The site on this target, a putative pyridoxamine 5'-phosphate oxidase domain-containing protein from Winkia, posed a mixed chemical problem. It combined nonpolar side chains that shed water readily, exposed backbone groups that need hydrogen-bond partners, and positively charged arginines. A single nanobody (VHH) surface had to accommodate all three. Every structure here was computed, and every verdict on binding was a prediction drawn from a modeled interface, with nothing measured.

Target sequence: MSIPVPFTSLAQVLKNYNSATLITLREGGFAKVMTVDPILKGGKILVANPRQSIKQNVAANNHVTLLWQPLQRHGWTLIVDGYGTIVADLLEIQMHSGMLHRPRAHGDGPAATVY

Starting nanobody: QVQLVESGGGLVQPGGRLRLSCAASGFTFSDLYMQWYRQSPGTERELVAAIDGEEGNTDYGDSVKGRFTISRDNAKTTVYLEMNSLKPEDTATYYCSAFAQGRFYWGRGTQVTVSS

Co-folded model of the target and the binder:
């Protein structure tokens, strides 16, 4: 089950989540995956103090994904694809798309509301 | 021009049945994410049912699970809500919604009243 999440709903949806996983693309290798605590500001998603490897990945390919795992058993995973830009010590992410995802086997978990 | 039009609401006795329809027009996307919400006066909107565009997976609000069924007919660009075993607490305005062009679109709603 996939539920689309527009940016305007993101602040409300995020009340049910904690830290995110940031995924950036390495050239010729595996993805770089790390825990971050993003905030919403100015119509963008901000990650403070990105490591040099994240800056390098974003400079080579600006496609990034943020993933928040559910806090409740069989809850919804929030997945946000976006475009990253490095500005001083910030990774700024412009959201491209968002969704809540849950496999059918997790259908006994809590419902989600997005509007 | 994008439009969602709900129909099939009305007055029904407890234990009764209704079928709501939501006709979509002006959408260029045949496999839209579609949902039903309901609202009673003085309450927040409550999810009733949803159907996704990928595999037609469905989800339901806890209070209607097992009693209500969402379905779609892509040829008619219509979503249905089959409501069985209706209860007085199901009394509400029922709204159809679709996600397209980066946002949710909403219908004007149809009234369902469950009363003796």
């Amino acid at each position: 089950m996939s539920i689309p999440v527009p940016f305007t709903s993101l602040a409300q949806v995020l009340k049910n989540y904690n830290s995110a996983t940031l995924i950036t693309l390495r050239e010729g290798g595996f993805a770089k995956v790390m825990t971050v605590d993003p905030i919403l500001k100015g119509g963008k998603i901000l990650v403070a103090n990105p490591r040099q490897s994240i800056k390098q990945n974003v400079a080579a390919n600006n496609h990034v994904t943020l993933l928040w795992q559910p806090l409740q058993r069989h809850g919804w995973t929030l997945i946000v694809d976006g475009y990253g830009t490095i500005v001083a010590d910030l990774l700024e992410i412009q959201m491209h798309s968002g969704m809540l995802h849950r496999p059918r086997a997790h259908g006994d978990g809590p419902a989600a509301t997005v509007y | 021009q994008v439009q969602l039009v709900e129909s099939g609401g009305g007055l029904v006795q407890p234990g009764g049945r209704l079928r709501l329809s939501c006709a979509a027009s002006g959408f260029t996307f045949s496999d839209l994410y579609m949902q039903w919400y309901r609202q009673s006066p003085g309450t927040e909107r409550e999810l009733v049912a949803a159907i996704d565009g990928e595999e037609g997976n469905t989800d339901y609000g806890d209070s209607v699970k097992g009693r209500f069924t969402i379905s779609r007919d892509n040829a008619k660009t219509t979503v249905y809500l089959e409501m069985n075993s209706l209860k007085p607490e199901d009394t509400a305005t029922y709204y159809c919604s679709a996600f397209a062009q980066g946002r949710f679109y909403w219908g004007r709603g149809t009234q369902v009243t469950v009363s003796s």

Residues were numbered sequentially along each chain, without an antibody numbering scheme. All mutations were in the binder, and each trial was made on and compared with the best design up to that point, called the parent sequence.

Trial 1 combined D to N at position 59 with F to Y at position 104. In CDR2, D59 had rested against target M1 and W76 and formed a salt bridge with target R102. In CDR3, F104 had lain against target P6, V114 and Y115. The pair was predicted to be binding-neutral, and the parent sequence was kept. N59 retained the packing without the salt bridge, while Y104 added packing and a backbone hydrogen bond at target P4. Binder N57 also gained a hydrogen bond to target R104, so the new polar contacts may have offset the lost charge pair.

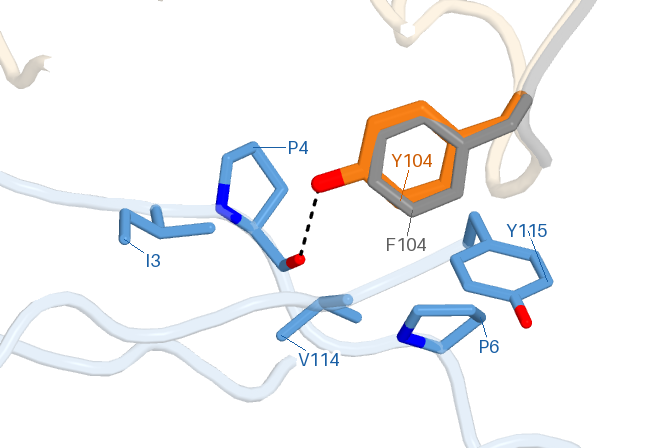
F to Y at position 104 beside target P4, P6, V114 and Y115, with the old side chain gray, the new one orange and target residues blue. Each close-up shows one of several predicted models, with close polar atoms joined by dashes; some don't hold up in repeat predictions, and the text doesn't count them.

Trial 2 changed F to Y at position 99, a CDR3 residue that had touched target P4 and P6. The predicted effect on binding was strongly detrimental, and the model could no longer place the binder reliably. The only addition was a hydroxyl, which may have been hard to fit or to satisfy beside the nonpolar proline rings.

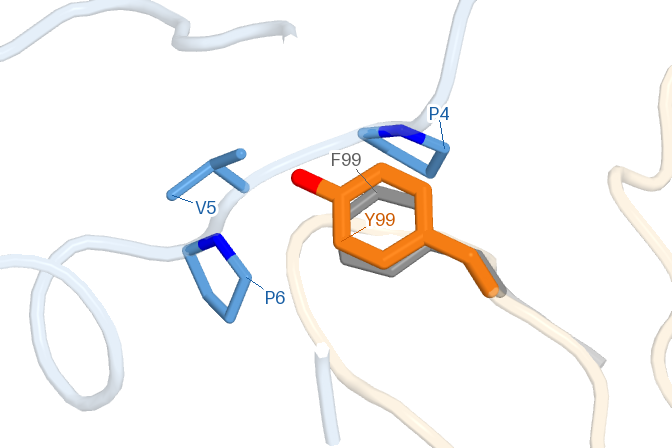
F to Y at position 99, overlaid on the parent pose, near target P4, V5 and P6.

Trial 3 paired T to L at position 58 with F to Y at position 104. T58, in CDR2, had only grazed target M1, and F104 had contacted target P6, V114 and Y115. According to the prediction, this variant bound about as well as the parent sequence, which was retained. L58 remained marginal, and Y104 kept the packing while again hydrogen bonding to the backbone of target P4. That bond brought no evident benefit, perhaps because it merely replaced one to water.

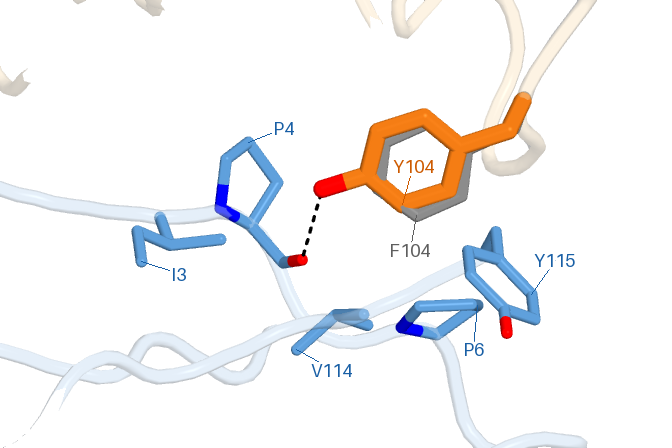
F to Y at position 104 among target P4, P6, V114 and Y115.

Trial 4 introduced D to M at position 52 and N to F at position 57. Both CDR2 residues had packed against target M1, and D52 had also hydrogen bonded to the backbone of target S2. With these mutations, the binder was expected to bind far less avidly, and no dependable binding arrangement emerged. Methionine could not reproduce the aspartate's hydrogen bond, and phenylalanine added bulk, but their separate effects were unknown.

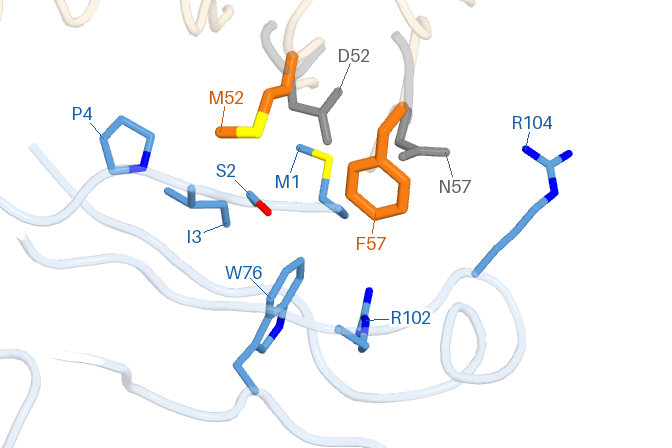
D to M at position 52 and N to F at position 57, overlaid on the parent pose, near target M1, S2 and R104.

Trial 5 made N to G at position 57 and F to L at position 104. N57 had leaned on target M1, and F104 on target P6, V114 and Y115. Relative to the parent sequence, the pair greatly weakened the modeled association and left the binder's placement uncertain. Removing one side chain and shrinking another plausibly loosened two parts of the interface at once.

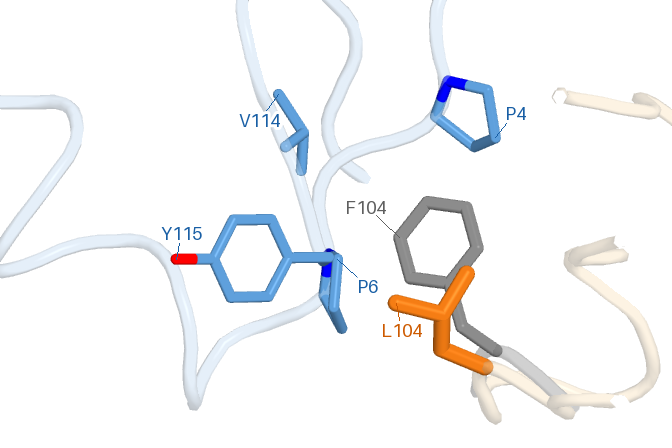
F to L at position 104, overlaid on the parent pose, near target P6, V114 and Y115.

Trial 6 changed only D to S at position 52, the residue that had touched target M1 and bonded to the backbone of target S2. This mutation was a large predicted loss for binding, with no trustworthy model of the complex. Serine can form hydrogen bonds but is shorter and uncharged. Since methionine had also been part of a failed variant, the aspartate's particular reach and acceptor oxygens seemed to matter.

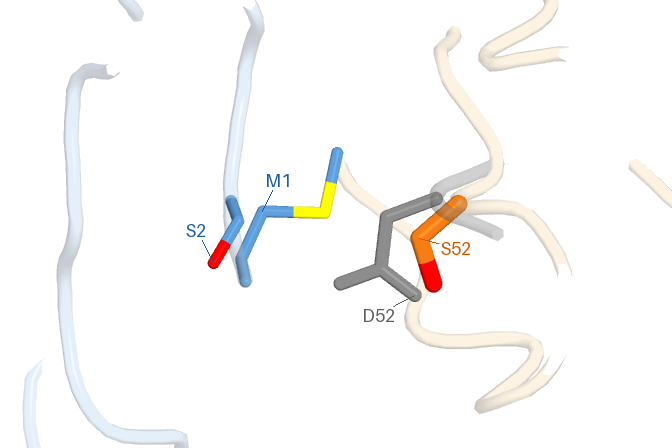
D to S at position 52, overlaid on the parent pose, beside target M1 and S2.

Trial 7 combined Y to H at position 33 with N to D at position 57. Y33, in CDR1, had covered target M1, I3 and P4, while N57 had touched target M1. The computed effect on binding was favorable, and this variant became the parent sequence. The binder shifted, bringing H33 against target P4 and M99, and D57 kept its M1 contact while forming a salt bridge with target R104. Binder Q35, Y37 and L47 gained packing on target P4, V114 and I3, respectively. In exchange, binder Y37 lost target T113 and its hydrogen bond to the V114 backbone, and binder F99 lost target P6. Both the charge pair and the smaller ring could have favored this new seating.

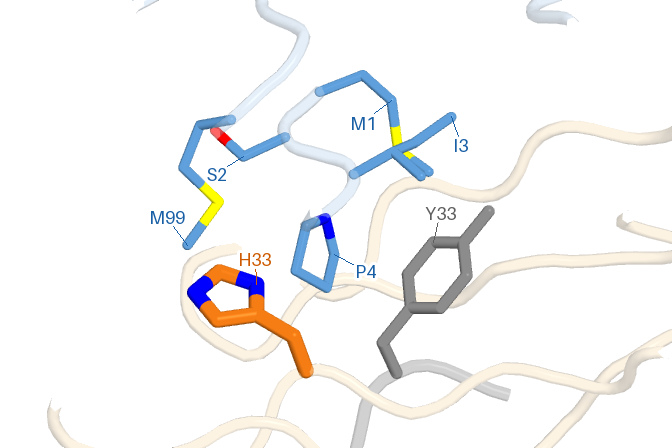
Y to H at position 33 with target M1, I3, P4 and M99.

Trial 8 made H to V at position 33 and F to Q at position 104. H33 had contacted target P4 and M99, and F104, after the shift, had lain along target P4, V5 and P6. The variant was predicted to bind much worse than the parent sequence and could not be positioned with confidence. A short branched side chain and a polar amide probably covered this nonpolar surface poorly, although either could have been the main cause.

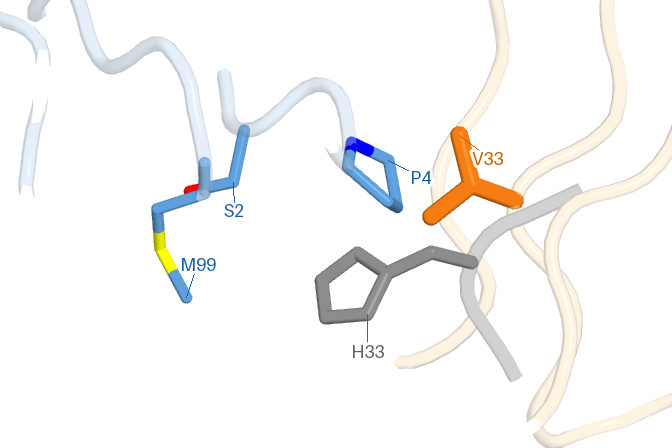
H to V at position 33 near target S2, P4 and M99.

Trial 9 introduced A to I at position 50 and I to L at position 51, both in CDR2. A50 had sat against target I3, and I51 had brushed target M1. With this pair, the model suggested less avid binding. I50 reached target M1 as well as I3, L51 made no persistent contact, and binder L47 picked up target Y115. However, the packing that binder Q35, Y37 and L47 had gained in trial 7 disappeared. The larger residue at position 50 may have wedged the surfaces out of their closer fit.

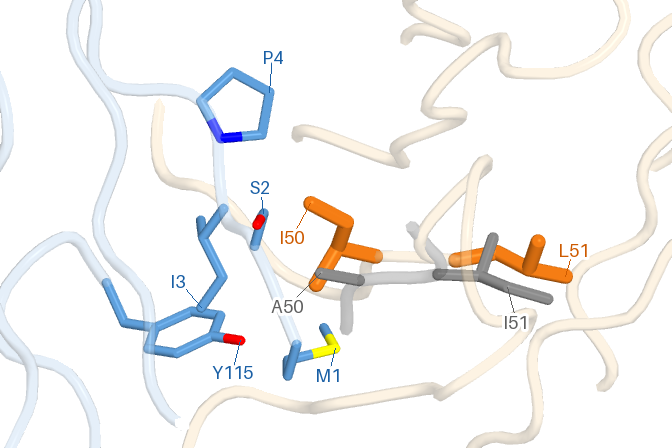
A to I at position 50 and I to L at position 51 near target M1, I3 and P4.

Trial 10 paired E to D at position 55 with T to I at position 58. E55, in CDR2, had formed a salt bridge with target R104, whereas T58 had scarcely met target M1. Relative to the parent sequence, the predicted association was sharply weakened, and no reliable complex was obtained. Aspartate kept the charge with less reach, and isoleucine removed a hydroxyl. The earlier contacts did not establish which mattered.

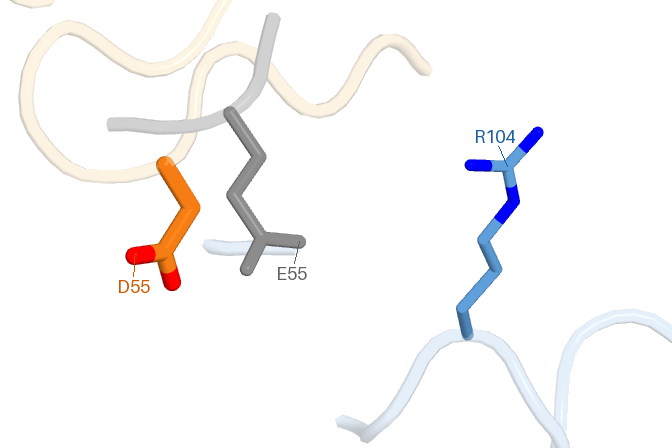
E to D at position 55 beside target R104.

Trial 11 combined D to K at position 31 with E to S at position 55. D31, in CDR1, had made no consistent target contact, and E55 had paired with target R104. Together the mutations were a large predicted loss for binding, leaving the binder without a well-defined placement. Both made the binder more positive, which may have been unfavorable at an arginine-bearing site.

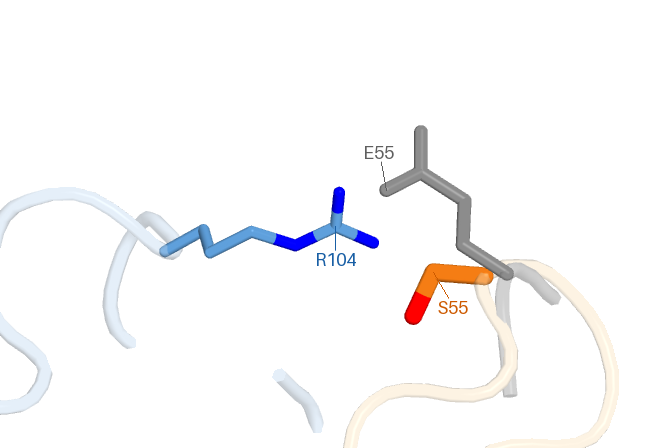
E to S at position 55, overlaid on the parent pose, beside target R104.

Trial 12 made G to P at position 53 together with E to S at position 55. G53, in CDR2, had no lasting contact with the target, while E55 had held the salt bridge to target R104. The predicted effect on binding was favorable, and the variant became the parent sequence. P53 also stayed clear of the target, but S55 hydrogen bonded to target R104 through its own backbone. Binder H33 gained packing on target S2, and binder D59 on target I3. Proline restricts backbone motion and may have held the loop in a suitable shape. Because the same serine had appeared in trial 11, its accompanying mutation evidently mattered, and the glutamate was dispensable in this setting.

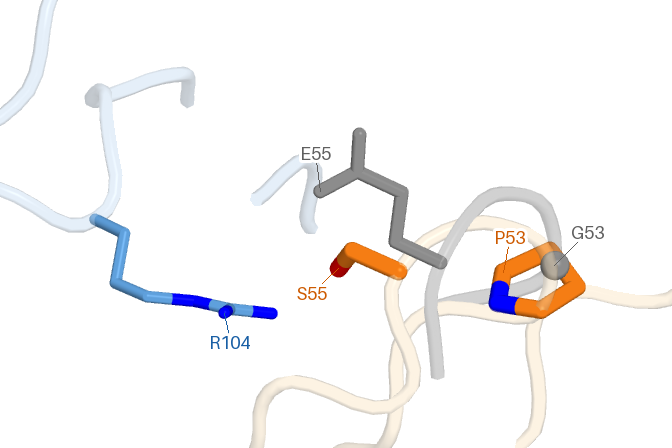
G to P at position 53 and E to S at position 55 near target R104.

Trial 13 introduced D to A at position 57 and G to N at position 102. D57 had packed against target M1 and R104 and formed a salt bridge with the latter. G102, in CDR3, had lightly touched target H96. According to the prediction, the variant bound worse than the parent sequence. A57 retained only M1, and binder D59 lost target I3. N102 packed against target H96 and hydrogen bonded to its side chain and backbone, but these additions apparently did not repay the lost charge pair.

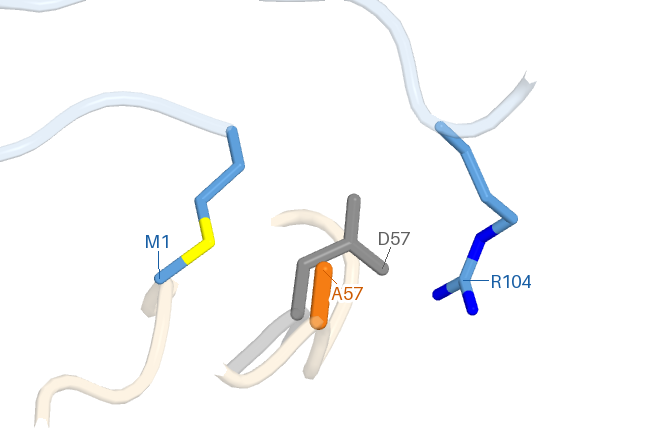
D to A at position 57 with target M1 and R104.

Trial 14 paired D to N at position 57 with F to L at position 104. D57 had engaged target M1 and R104, and F104 had spanned target P4, V5 and P6. With these mutations, the binder was expected to bind much less avidly. N57 offered only a hydrogen bond to R104, and L104 no longer reached V5. Binder D52 gained a bond to the target M1 backbone, but binder L47 lost packing on target V114, S55 its bond to target R104, and D59 its contact with target I3. Losing the charge probably contributed, although the leucine could have shared responsibility.

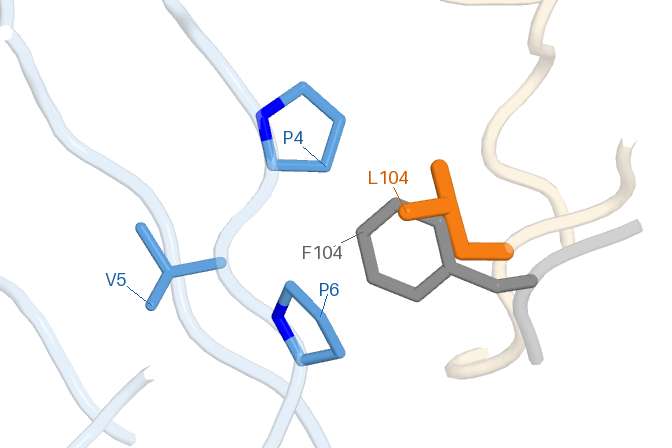
F to L at position 104 along target P4, V5 and P6.

Trial 15 changed only D to G at position 57, removing the side chain that had lain against target M1 and paired with target R104. Relative to the parent sequence, this weakened the computed association. G57 merely skimmed M1, and binder D59 also lost its packing there. This single mutation showed that the aspartate mattered in the model, probably through both its charge and its packing.

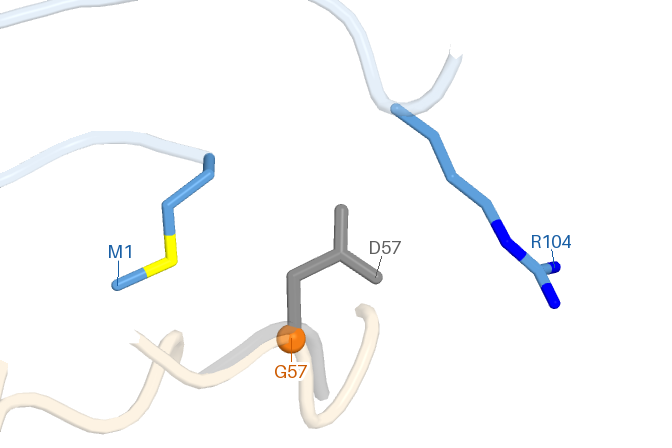
D to G at position 57 with target M1 and R104.

Trial 16 combined F to W at position 99 with F to S at position 104. F99 had contacted target P4 and M99, and F104 target P4, V5 and P6. The combination was a predicted loss for binding. W99 added target S97 to its contacts, but S104 kept only a glancing touch on P6, and binder D59 lost target I3. Uncovering the nonpolar stretch was a likely cost, and the bulky tryptophan may have been another.

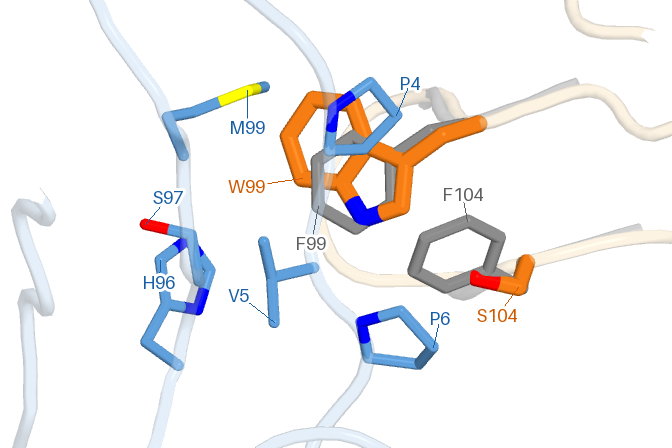
F to W at position 99 and F to S at position 104 near target P4, P6, S97 and M99.

Trial 17 made A to D at position 50 and D to N at position 57. A50 had packed against target I3, and D57 against target M1 and R104, with its salt bridge to the arginine. The modeled effect on binding was severely detrimental, and no credible arrangement was found. The pair would have placed a charge beside a hydrocarbon side chain while removing one that had a partner, both plausible penalties.

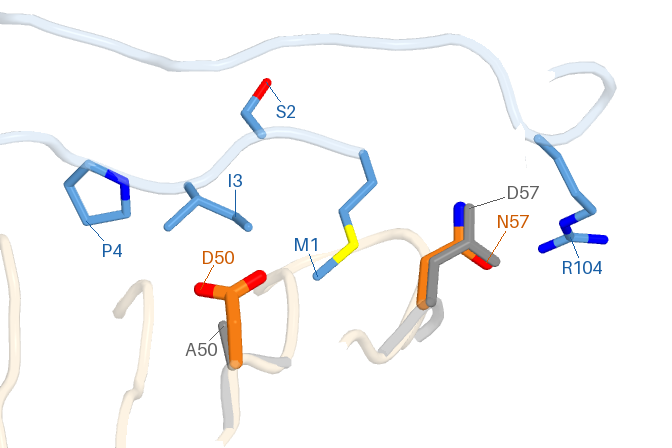
A to D at position 50 and D to N at position 57, overlaid on the parent pose, near target M1, I3 and R104.

Trial 18 introduced Q to T at position 101 and F to M at position 104. Q101, in CDR3, had just reached target H96, while F104 had covered target P4, V5 and P6. The variant was predicted to bind about as well as the parent sequence, which stayed in place. T101 made no regular contact, M104 kept P4 and P6, and binder E46 gained packing on target Y115. Flexible, nonpolar methionine seemed an adequate substitute for the ring. Leucine had touched the same prolines in trial 14, so these contacts alone did not explain the difference.

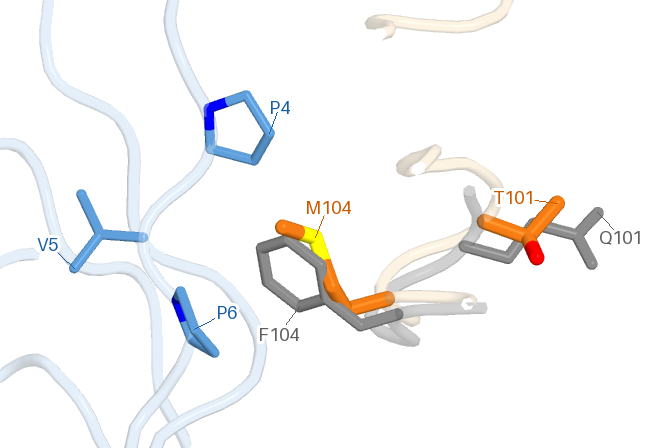
Q to T at position 101 and F to M at position 104 near target P4, V5 and P6.

Trial 19 changed F to G at position 99, removing the ring that had rested on target P4 and M99. With this mutation, the binder was predicted to bind more avidly, and the variant became the parent sequence. G99 hardly touched P4, and binder D59 lost target I3 and binder F104 lost target V5. However, binder E46 gained target Y115 and D59 gained target A111. Removing bulk may have let the binder settle against the target's C-terminal segment, a reading compatible with the poorer results for variants carrying tyrosine or tryptophan here.

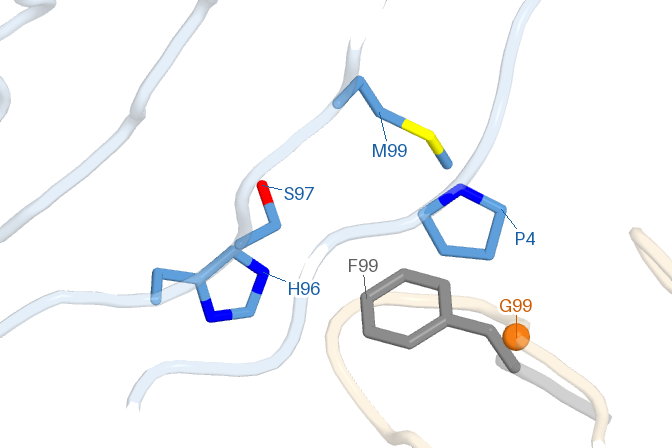
F to G at position 99 near target P4, H96, S97 and M99.

The design from trial 19 was the best overall, with a confidently modeled interface and far better predicted binding than the starting nanobody. It carried Y to H at position 33, G to P at position 53, E to S at position 55, N to D at position 57 and F to G at position 99.

Final sequence: QVQLVESGGGLVQPGGRLRLSCAASGFTFSDLHMQWYRQSPGTERELVAAIDPESGDTDYGDSVKGRFTISRDNAKTTVYLEMNSLKPEDTATYYCSAGAQGRFYWGRGTQVTVSS

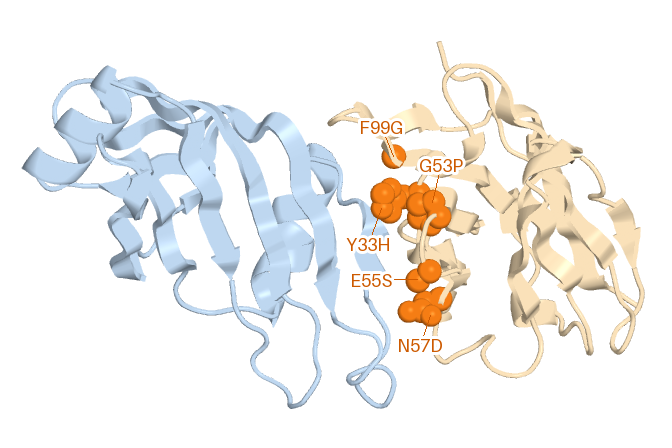
The whole final complex, with the target pale blue, the binder pale orange and side chains that differ from the start as orange spheres.

The predictions favored an acidic CDR2 facing the target's N-terminus and arginines. Binder D52 bonded to the backbone of target S2 and D57 paired with target R104, and single mutations supported keeping both. D59 paired with target R102 and bonded to the A112 backbone, although asparagine had been tolerated there in an early double mutant. Proline at position 53 and serine at position 55 were favored as a pair.

Along the target's nonpolar N-terminal stretch, the predictions favored close fit over added bulk. This meant histidine at binder position 33 (introduced together with D57), alanine at 50 against target I3, glycine at 99, and phenylalanine or possibly methionine at 104 over target P4 and P6. Binder Q35 also met target P4, while framework Y37, E44, E46 and L47 held target V114 and Y115, with L47 forming a backbone-to-backbone hydrogen bond to V114. The predictions argued against replacing D52 or D57 and against tyrosine at position 99. Less certainly, since these appeared only in pairs, they disfavored bulk or charge at position 50, lysine at 31, and leucine, serine or glutamine at 104.